Side-chain swaps in a minibinder against a Mut7-C RNase domain protein

The starting design was a helical minibinder of 67 residues, modelled against a Mut7-C RNase domain-containing protein from Syntrophobacteraceae.

Target sequence, possibly a single domain: METRARFFVDRMLGKVAKYLRILGYDACYGSIETTSQVQALRKEGYIVITGNTRWRHVPGVFYCEATRWHEQCQKLVNAGLVRLEEIDPFSRCLRCNRALEDVAREEVAGRVPEFVYATAPSFSRCPVCGRVYWPGSHLDKMTENFQQIMGWNLEDAGKRRKA

Starting binder: SLAERLLRLGRAFPEDFERRERRGRRRDDDDDDDDDDDDDEYDNYLMQGAIFFIFYLFLKKRLQQQQ

Folding the sequences together gives this model.
Amino acid sequence: METRARFFVDRMLGKVAKYLRILGYDACYGSIETTSQVQALRKEGYIVITGNTRWRHVPGVFYCEATRWHEQCQKLVNAGLVRLEEIDPFSRCLRCNRALEDVAREEVAGRVPEFVYATAPSFSRCPVCGRVYWPGSHLDKMTENFQQIMGWNLEDAGKRRKA
Amino acid sequence: SLAERLLRLGRAFPEDFERRERRGRRRDDDDDDDDDDDDDEYDNYLMQGAIFFIFYLFLKKRLQQQQ
């Protein structure tokens, strides 16, 4: 089983780090100022994402010339760095970048809106900051529908179809 | 159709996300000492839209490859 990608996102692309966390990726965020920092991050297994031309040709660095965060996200998808089969929403704290833990419904009674408490299928919580997360009722159905529209059954895994 | 809905929602999401960030006064996680007590609700609301946006990005990639 392959491990999921881990990202270190240059501060100049700040919203991209939050977006990657929404998708469930380990995504760190900070300044990149020296080649030594880049090499250390790569050695720890990070994919470094930056818009700084200084590191444009460094192996293991993804240089992104787009300046708008949503265009930067499209570049990551197009490059294959964000993969549909790796997306695991509600698994990572958007604030702390920690893996969420599953919690019983009873543990969040009175802590979430009553409608959410009554209808959400599961709850997760950050072990550091205590923020509670839950999937919306639309998400599982929309994910299944999207995979069907795309003709994509990743678990049965023909990766490429010949036309 | 679902595909047409995803394309419409996906094209609108970046502006909607930025509008909500401005209203919520979001910070990166290195300084968050304000009184935004509804962050959990906001984060969960954003997450649904963001997931639709990633589906839009993959759909857009597929359509570009079919040209």
């Amino acid at each position: 089983m392959e491990t999921r990608a881990r990202f270190f996102v240059d501060r100049m692309l700040g919203k991209v780090a939050k977006y990657l966390r929404i998708l469930g990726y380990d995504a760190c965020y900070g300044s990149i100022e020296t080649t030594s920092q880049v090499q250390a991050l790569r050695k720890e297994g990070y994919i470094v994402i930056t818009g700084n031309t200084r590191w444009r040709h460094v192996p293991g660095v993804f240089y992104c010339e787009a300046t708008r965060w949503h265009e930067q996200c499209q570049k990551l998808v197009n490059a294959g760095l964000v993969r549909l089969e790796e997306i695991d929403p509600f698994s990572r704290c958007l604030r702390c970048n920690r893996a969420l833990e599953d919690v019983a419904r009873e543990e969040v009674a009175g802590r979430v809106p009553e409608f959410v408490y009554a209808t959400a299928p599961s709850f997760s919580r950050c072990p550091v900051c205590g923020r509670v997360y839950w999937p919306g009722s639309h998400l599982d159905k929309m994910t299944e529908n999207f995979q069907q529209i795309m003709g994509w059954n990743l678990e049965d895994a023909g990766k490429r179809r010949k036309a | 159709s679902l595909a047409e809905r995803l394309l419409r929602l996906g094209r609108a999401f970046p502006e909607d996300f930025e509008r909500r960030e401005r209203r919520g006064r979001r910070r990166d996680d290195d300084d968050d000492d304000d009184d935004d007590d509804d962050d959990d609700e906001y984060d969960n609301y954003l997450m649904q839209g963001a997931i639709f946006f990633i589906f839009y990005l993959f759909l857009k990639k597929r359509l570009q490859q079919q040209q």

All structures and binding outcomes were computed rather than measured. The binder's third helix laid Met47, Ala50, Ile51, Phe53, Ile54, Phe55, Leu57 and Phe58 along a largely hydrophobic target surface that included Tyr19, Ile22, Leu23, Trp69, Val77, Leu84 and Phe146. Its first helix reached target Ile149 and Trp69, while binder Asn44 hydrogen-bonded to the target backbone at Val132 and Trp134. Each trial was made from, and compared with, the best design so far, called the parent.

Trial 1. The predicted verdict on p.Leu2Ile + p.Phe53Ala was much worse binding. In the parent, Leu2 lay against target Met142, Asn145 and Ile149, and Phe53 against target Tyr19, Trp69 and His70. The variant could not be placed reliably. Removing a ring from that aromatic cluster was a plausible cause, although neither swap was tried alone.

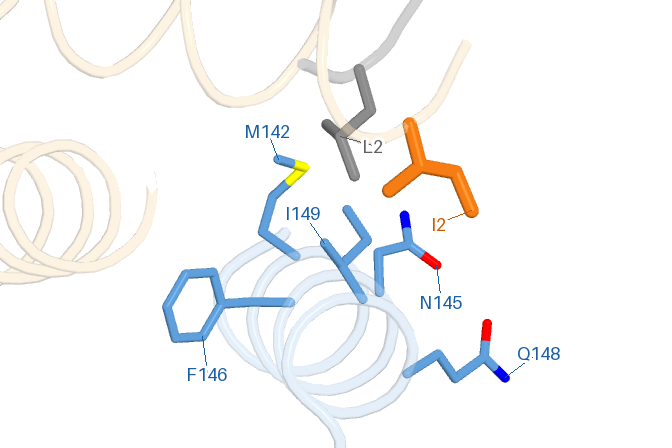
p.Leu2Ile near target Met142, Asn145 and Ile149, with the old side chain gray, the new one orange and target residues blue. Only one of the repeated predictions is pictured each time, with dashes for its possible hydrogen bonds; the description keeps to bonds found in a majority of the models.

Trial 2. If tested, p.Phe58Met would be expected to fall behind the parent. Phe58 had nestled among target Val77, Val82, Arg83, Leu84 and Phe146, and the variant's position was uncertain. Methionine is also hydrophobic, so its flexible, unbranched shape may have suited this site less well.

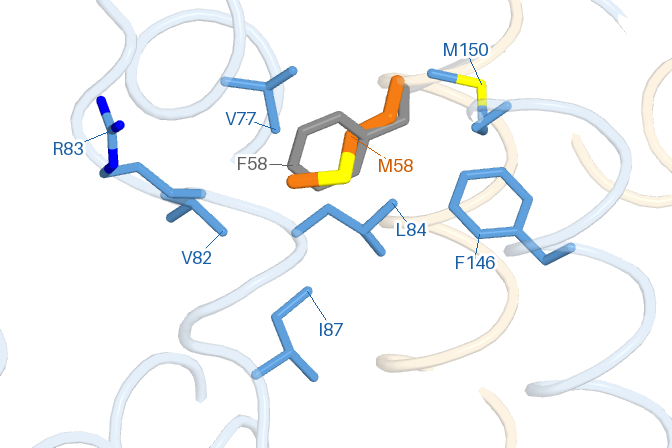
p.Phe58Met among target Val77, Val82, Leu84 and Phe146.

Trial 3. The binder was altered by p.Gln48Thr + p.Ile54Lys, and its modelled grip loosened greatly. Gln48 had only grazed target Gly136 and His138, whereas Ile54 had packed against target Tyr19, Leu23 and Ile87. No dependable complex emerged. Burying a lysine charge among those residues was the likelier problem, though the pair left this unproven.

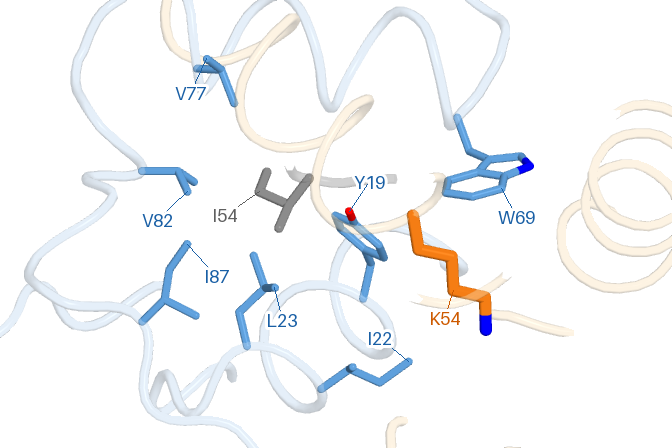
p.Ile54Lys laid onto the parent's pose, near target Tyr19, Leu23 and Ile87.

Trial 4. With p.Met47Leu + p.Phe53Glu, the binder ranked far below the parent in predicted binding. Met47 had contacted target Ile22, Phe90, Leu94 and Tyr133, and Phe53 the cluster around target Trp69. The new contacts could not be established. As in trial 1, losing the Phe53 ring may have mattered, but a second swap again prevented attribution.

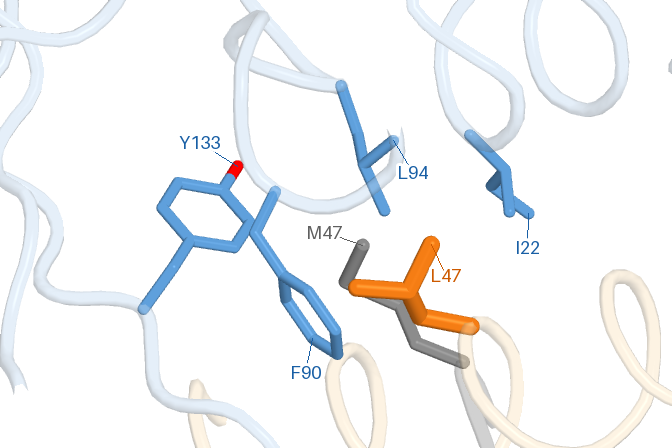
p.Met47Leu beside target Ile22, Phe90, Leu94 and Tyr133.

Trial 5. Set against the parent, p.Glu41Gln + p.Phe52Tyr was predicted to bind about the same. Gln41 still touched target Pro113, and Tyr52 still touched target Met142. Both swaps largely preserved shape, which probably explained the tolerance. Neither was kept.

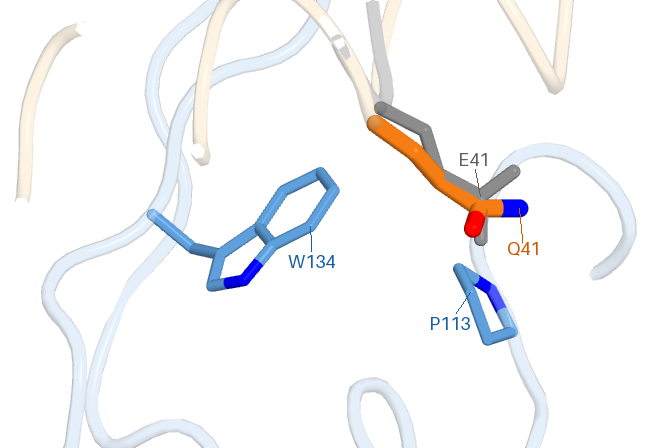
p.Glu41Gln near target Pro113 and Trp134.

Trial 6. The computed verdict on p.Phe55Ala was worse binding. Phe55 had spanned target Leu84, Met142, Thr143 and Phe146, but alanine reached only Phe146. Binder Leu6 also lost contact with that target residue. The methyl group appeared too small to fill this hydrophobic site.

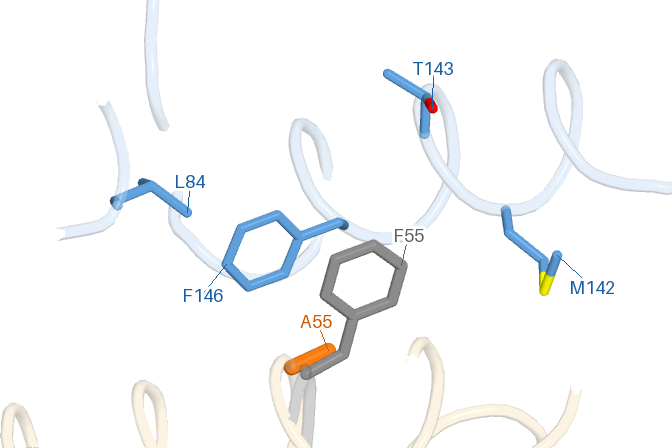
p.Phe55Ala among target Leu84, Met142, Thr143 and Phe146.

Trial 7. In a test, p.Asn44Phe would be expected to trail the parent. Asn44 had hydrogen-bonded to the backbone of target Val132 and Trp134 while resting on Tyr133 and Trp134. The variant had no trustworthy placement. A phenyl ring cannot replace an amide's hydrogen bonds, and it may also have crowded the strand.

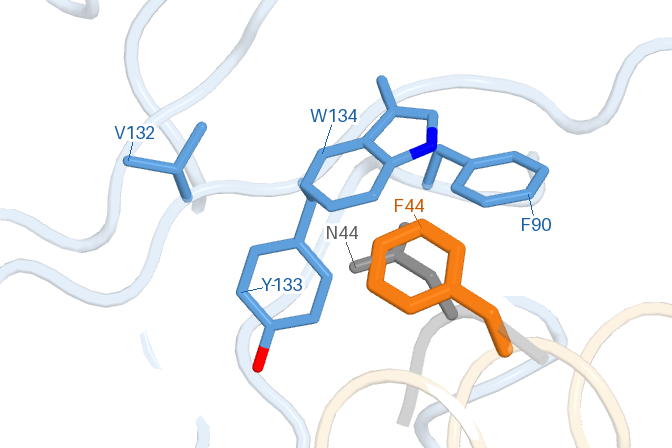
p.Asn44Phe beside target Val132, Tyr133 and Trp134.

Trial 8. The swap p.Phe55Tyr left the binder's predicted grip much as it was. Tyr55 retained the packing against target Met142, Thr143 and Phe146, lost Leu84, and added a hydrogen bond to Thr143. Together with trial 6, this suggested that the ring's bulk mattered and the hydroxyl offered no net benefit. The parent was retained.

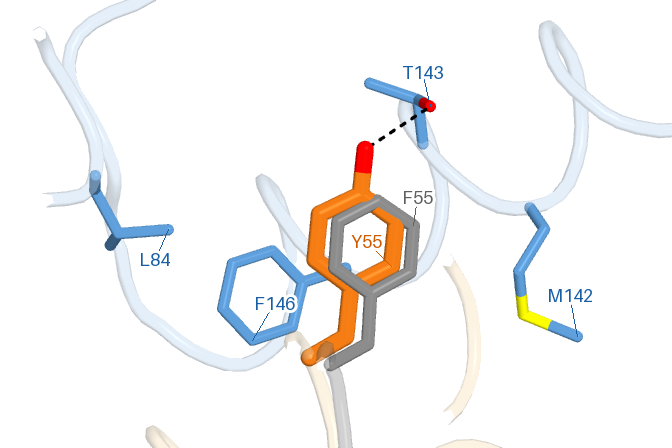
p.Phe55Tyr among target Leu84, Met142, Thr143 and Phe146.

Trial 9. With p.Glu18Phe + p.Lys61Asn, predicted binding fell below the parent's. Glu18 had hydrogen-bonded to target Trp69, while Lys61 had bonded to the backbone of target Val77 and touched Asn78. Either polar interaction might have been lost, but the modelled complex was too uncertain to tell.

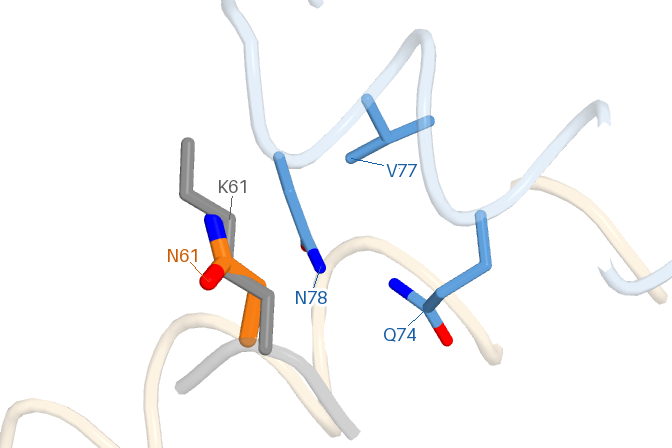
p.Lys61Asn near target Gln74, Val77 and Asn78.

Trial 10. Compared with the parent, p.Ala50Phe was predicted to bind more tightly. Ala50 had touched target Tyr19 and Ile22, with a backbone hydrogen bond to Tyr19. Phe50 lost that bond but kept the packing and extended it to target Leu23, Trp69 and Cys73, apparently filling hydrophobic space that alanine had left open. Binder Glu21 also switched its salt bridge from target Lys18 to Lys15. This variant became the parent.

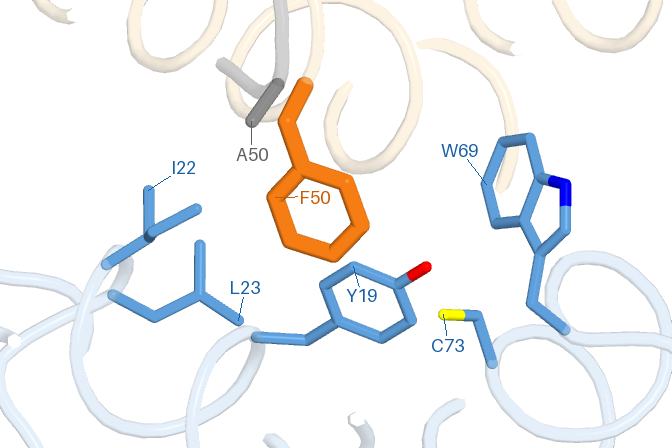
p.Ala50Phe among target Tyr19, Ile22, Leu23, Trp69 and Cys73.

Trial 11. For p.Pro14Ala + p.Phe58Leu, the modelled verdict was steady binding. Binder position 14 shifted from target His70 to Trp69. Leu58 kept target Val77 and Leu84, gave up Val82 and Arg83, and gained Phe146. Branched leucine may have fitted better than methionine had, although both the parent and the accompanying swap differed from trial 2. The pair was not adopted.

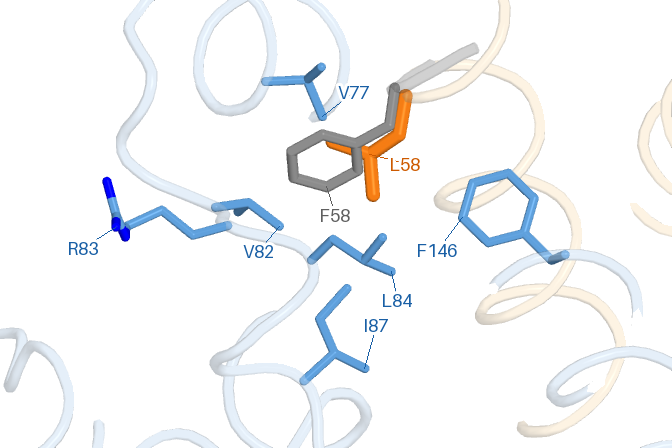
p.Phe58Leu near target Val77, Leu84 and Phe146.

Trial 12. If tested, p.Asp32Asn would be expected to finish level with the parent. Neither residue at this binder loop position made lasting contact with the target, so removing the charge probably mattered little. Asp32 stayed.

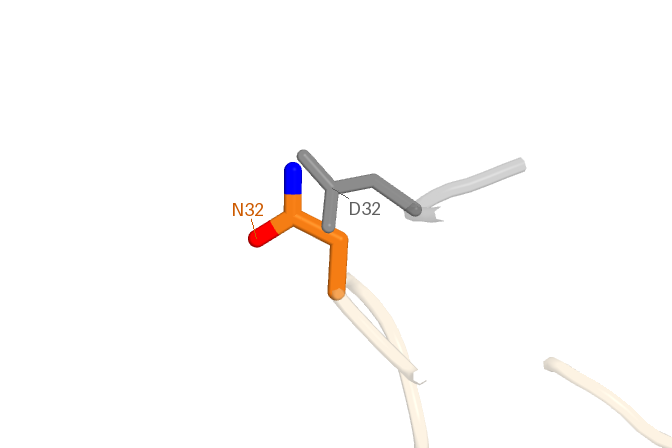
p.Asp32Asn with the parent laid onto the new pose and no target residue close enough to draw.

Trial 13. The binder was altered by p.Pro14Met, and its computed grip was essentially unchanged. Proline had touched target His70, and methionine reached Trp69 as well. However, binder Phe13 lost Trp69 and binder Gln48 lost target Leu139, possibly offsetting the gain. The parent stood.

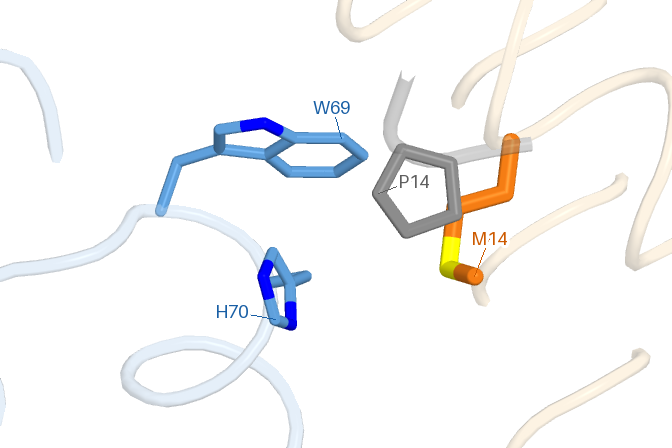
p.Pro14Met beside target Trp69 and His70.

Trial 14. With p.Glu18Ser + p.Phe58Trp, the design was predicted to rank below the parent as a binder. Ser18 kept a hydrogen bond to target Trp69 but no longer packed against it. Trp58 held target Val77, Arg83 and Leu84 and exchanged Val82 for Phe146. Reduced packing at position 18 or an oversized ring at 58 could have been responsible.

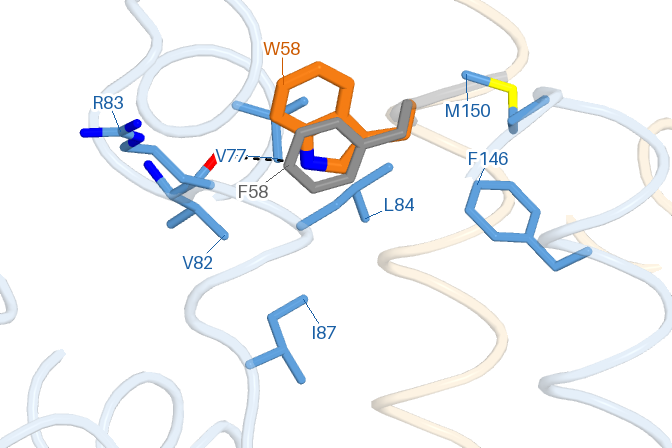
p.Phe58Trp among target Val77, Val82, Arg83, Leu84 and Phe146.

Trial 15. Against the parent, p.Arg62Tyr was modelled as the tighter binder. Arg62 had rested on target Met150 and hydrogen-bonded to its backbone. Tyr62 covered both Ile149 and Met150, suggesting that a ring suited this nonpolar patch better than a charged chain. Binder Phe55, Phe58 and Leu59 also gained contact with target Ile87, Met150 and Phe146, respectively. The swap was carried forward.

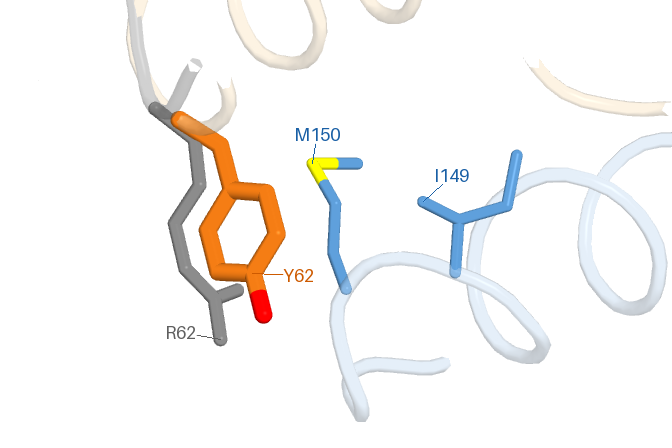
p.Arg62Tyr beside target Ile149 and Met150.

Trial 16. The predicted verdict on p.Pro14Met + p.Glu18Asp was improved binding. Met14 touched target Trp69 and His70, as proline did in this parent. Asp18 preserved the hydrogen bond and packing with target Trp69 but lost glutamate's salt bridge to Arg68, so the local contacts did not explain the gain. Shifts elsewhere included binder Leu9 reaching target Met142. Met14 alone had been neutral on an earlier parent, which hinted at Asp18 or the combination. Both swaps entered the parent.

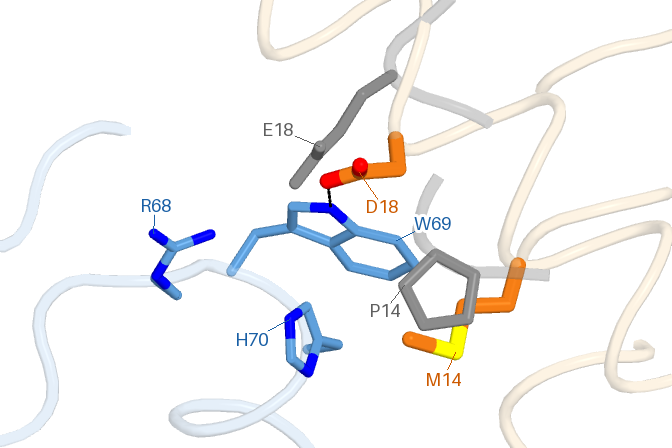
p.Pro14Met + p.Glu18Asp near target Arg68, Trp69 and His70.

Trial 17. Put to a test, p.Leu6Phe + p.Tyr62Gln would be expected to come out behind the parent. Phe6 added target Ile149 to leucine's contacts with Asn145 and Phe146, but binder Leu2 and Leu9 lost packing nearby. Gln62 kept only target Met150, giving up tyrosine's packing against Ile149 and its hydrogen bond to that residue's backbone. Losing the ring was a plausible cost, though Phe6 may also have contributed.

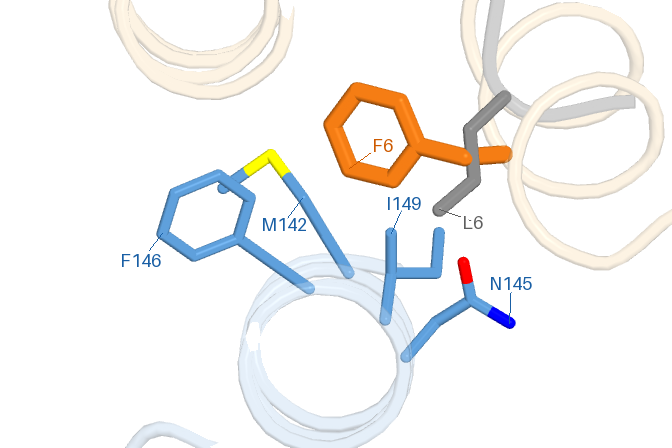
p.Leu6Phe near target Met142, Asn145, Phe146 and Ile149.

The best design overall carried p.Pro14Met + p.Glu18Asp + p.Ala50Phe + p.Arg62Tyr. It was predicted to bind far better than the starting design, with a confidently modelled interface.

Final binder: SLAERLLRLGRAFMEDFDRRERRGRRRDDDDDDDDDDDDDEYDNYLMQGFIFFIFYLFLKKYLQQQQ

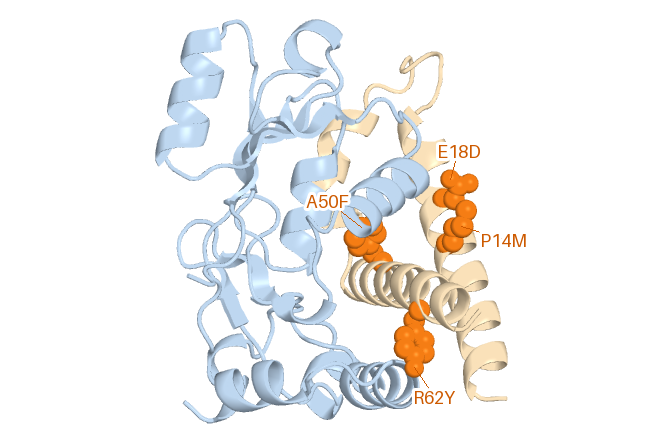
The final complex, with the target pale blue, the binder pale orange and side chains that differ from the start as orange spheres.

For this target, the predictions favored a broad hydrophobic face on the binder's third helix. That meant phenylalanine at position 50 reaching target Leu23 and Trp69, an aromatic ring at 55 beside target Phe146, and tyrosine at 62 over target Ile149 and Met150. Binder position 58 suited phenylalanine and apparently tolerated leucine. Paired swaps gave less direct support for keeping binder Phe53 and Ile54. At the margins, the models favored binder Asn44 against the target backbone and the Met14 and Asp18 pair beside target Trp69. They argued against alanine at 55, methionine at 58 and phenylalanine at 44 and, more tentatively, against tryptophan at 58, removing the ring at 53 or 62, or placing a charge at 53 or 54.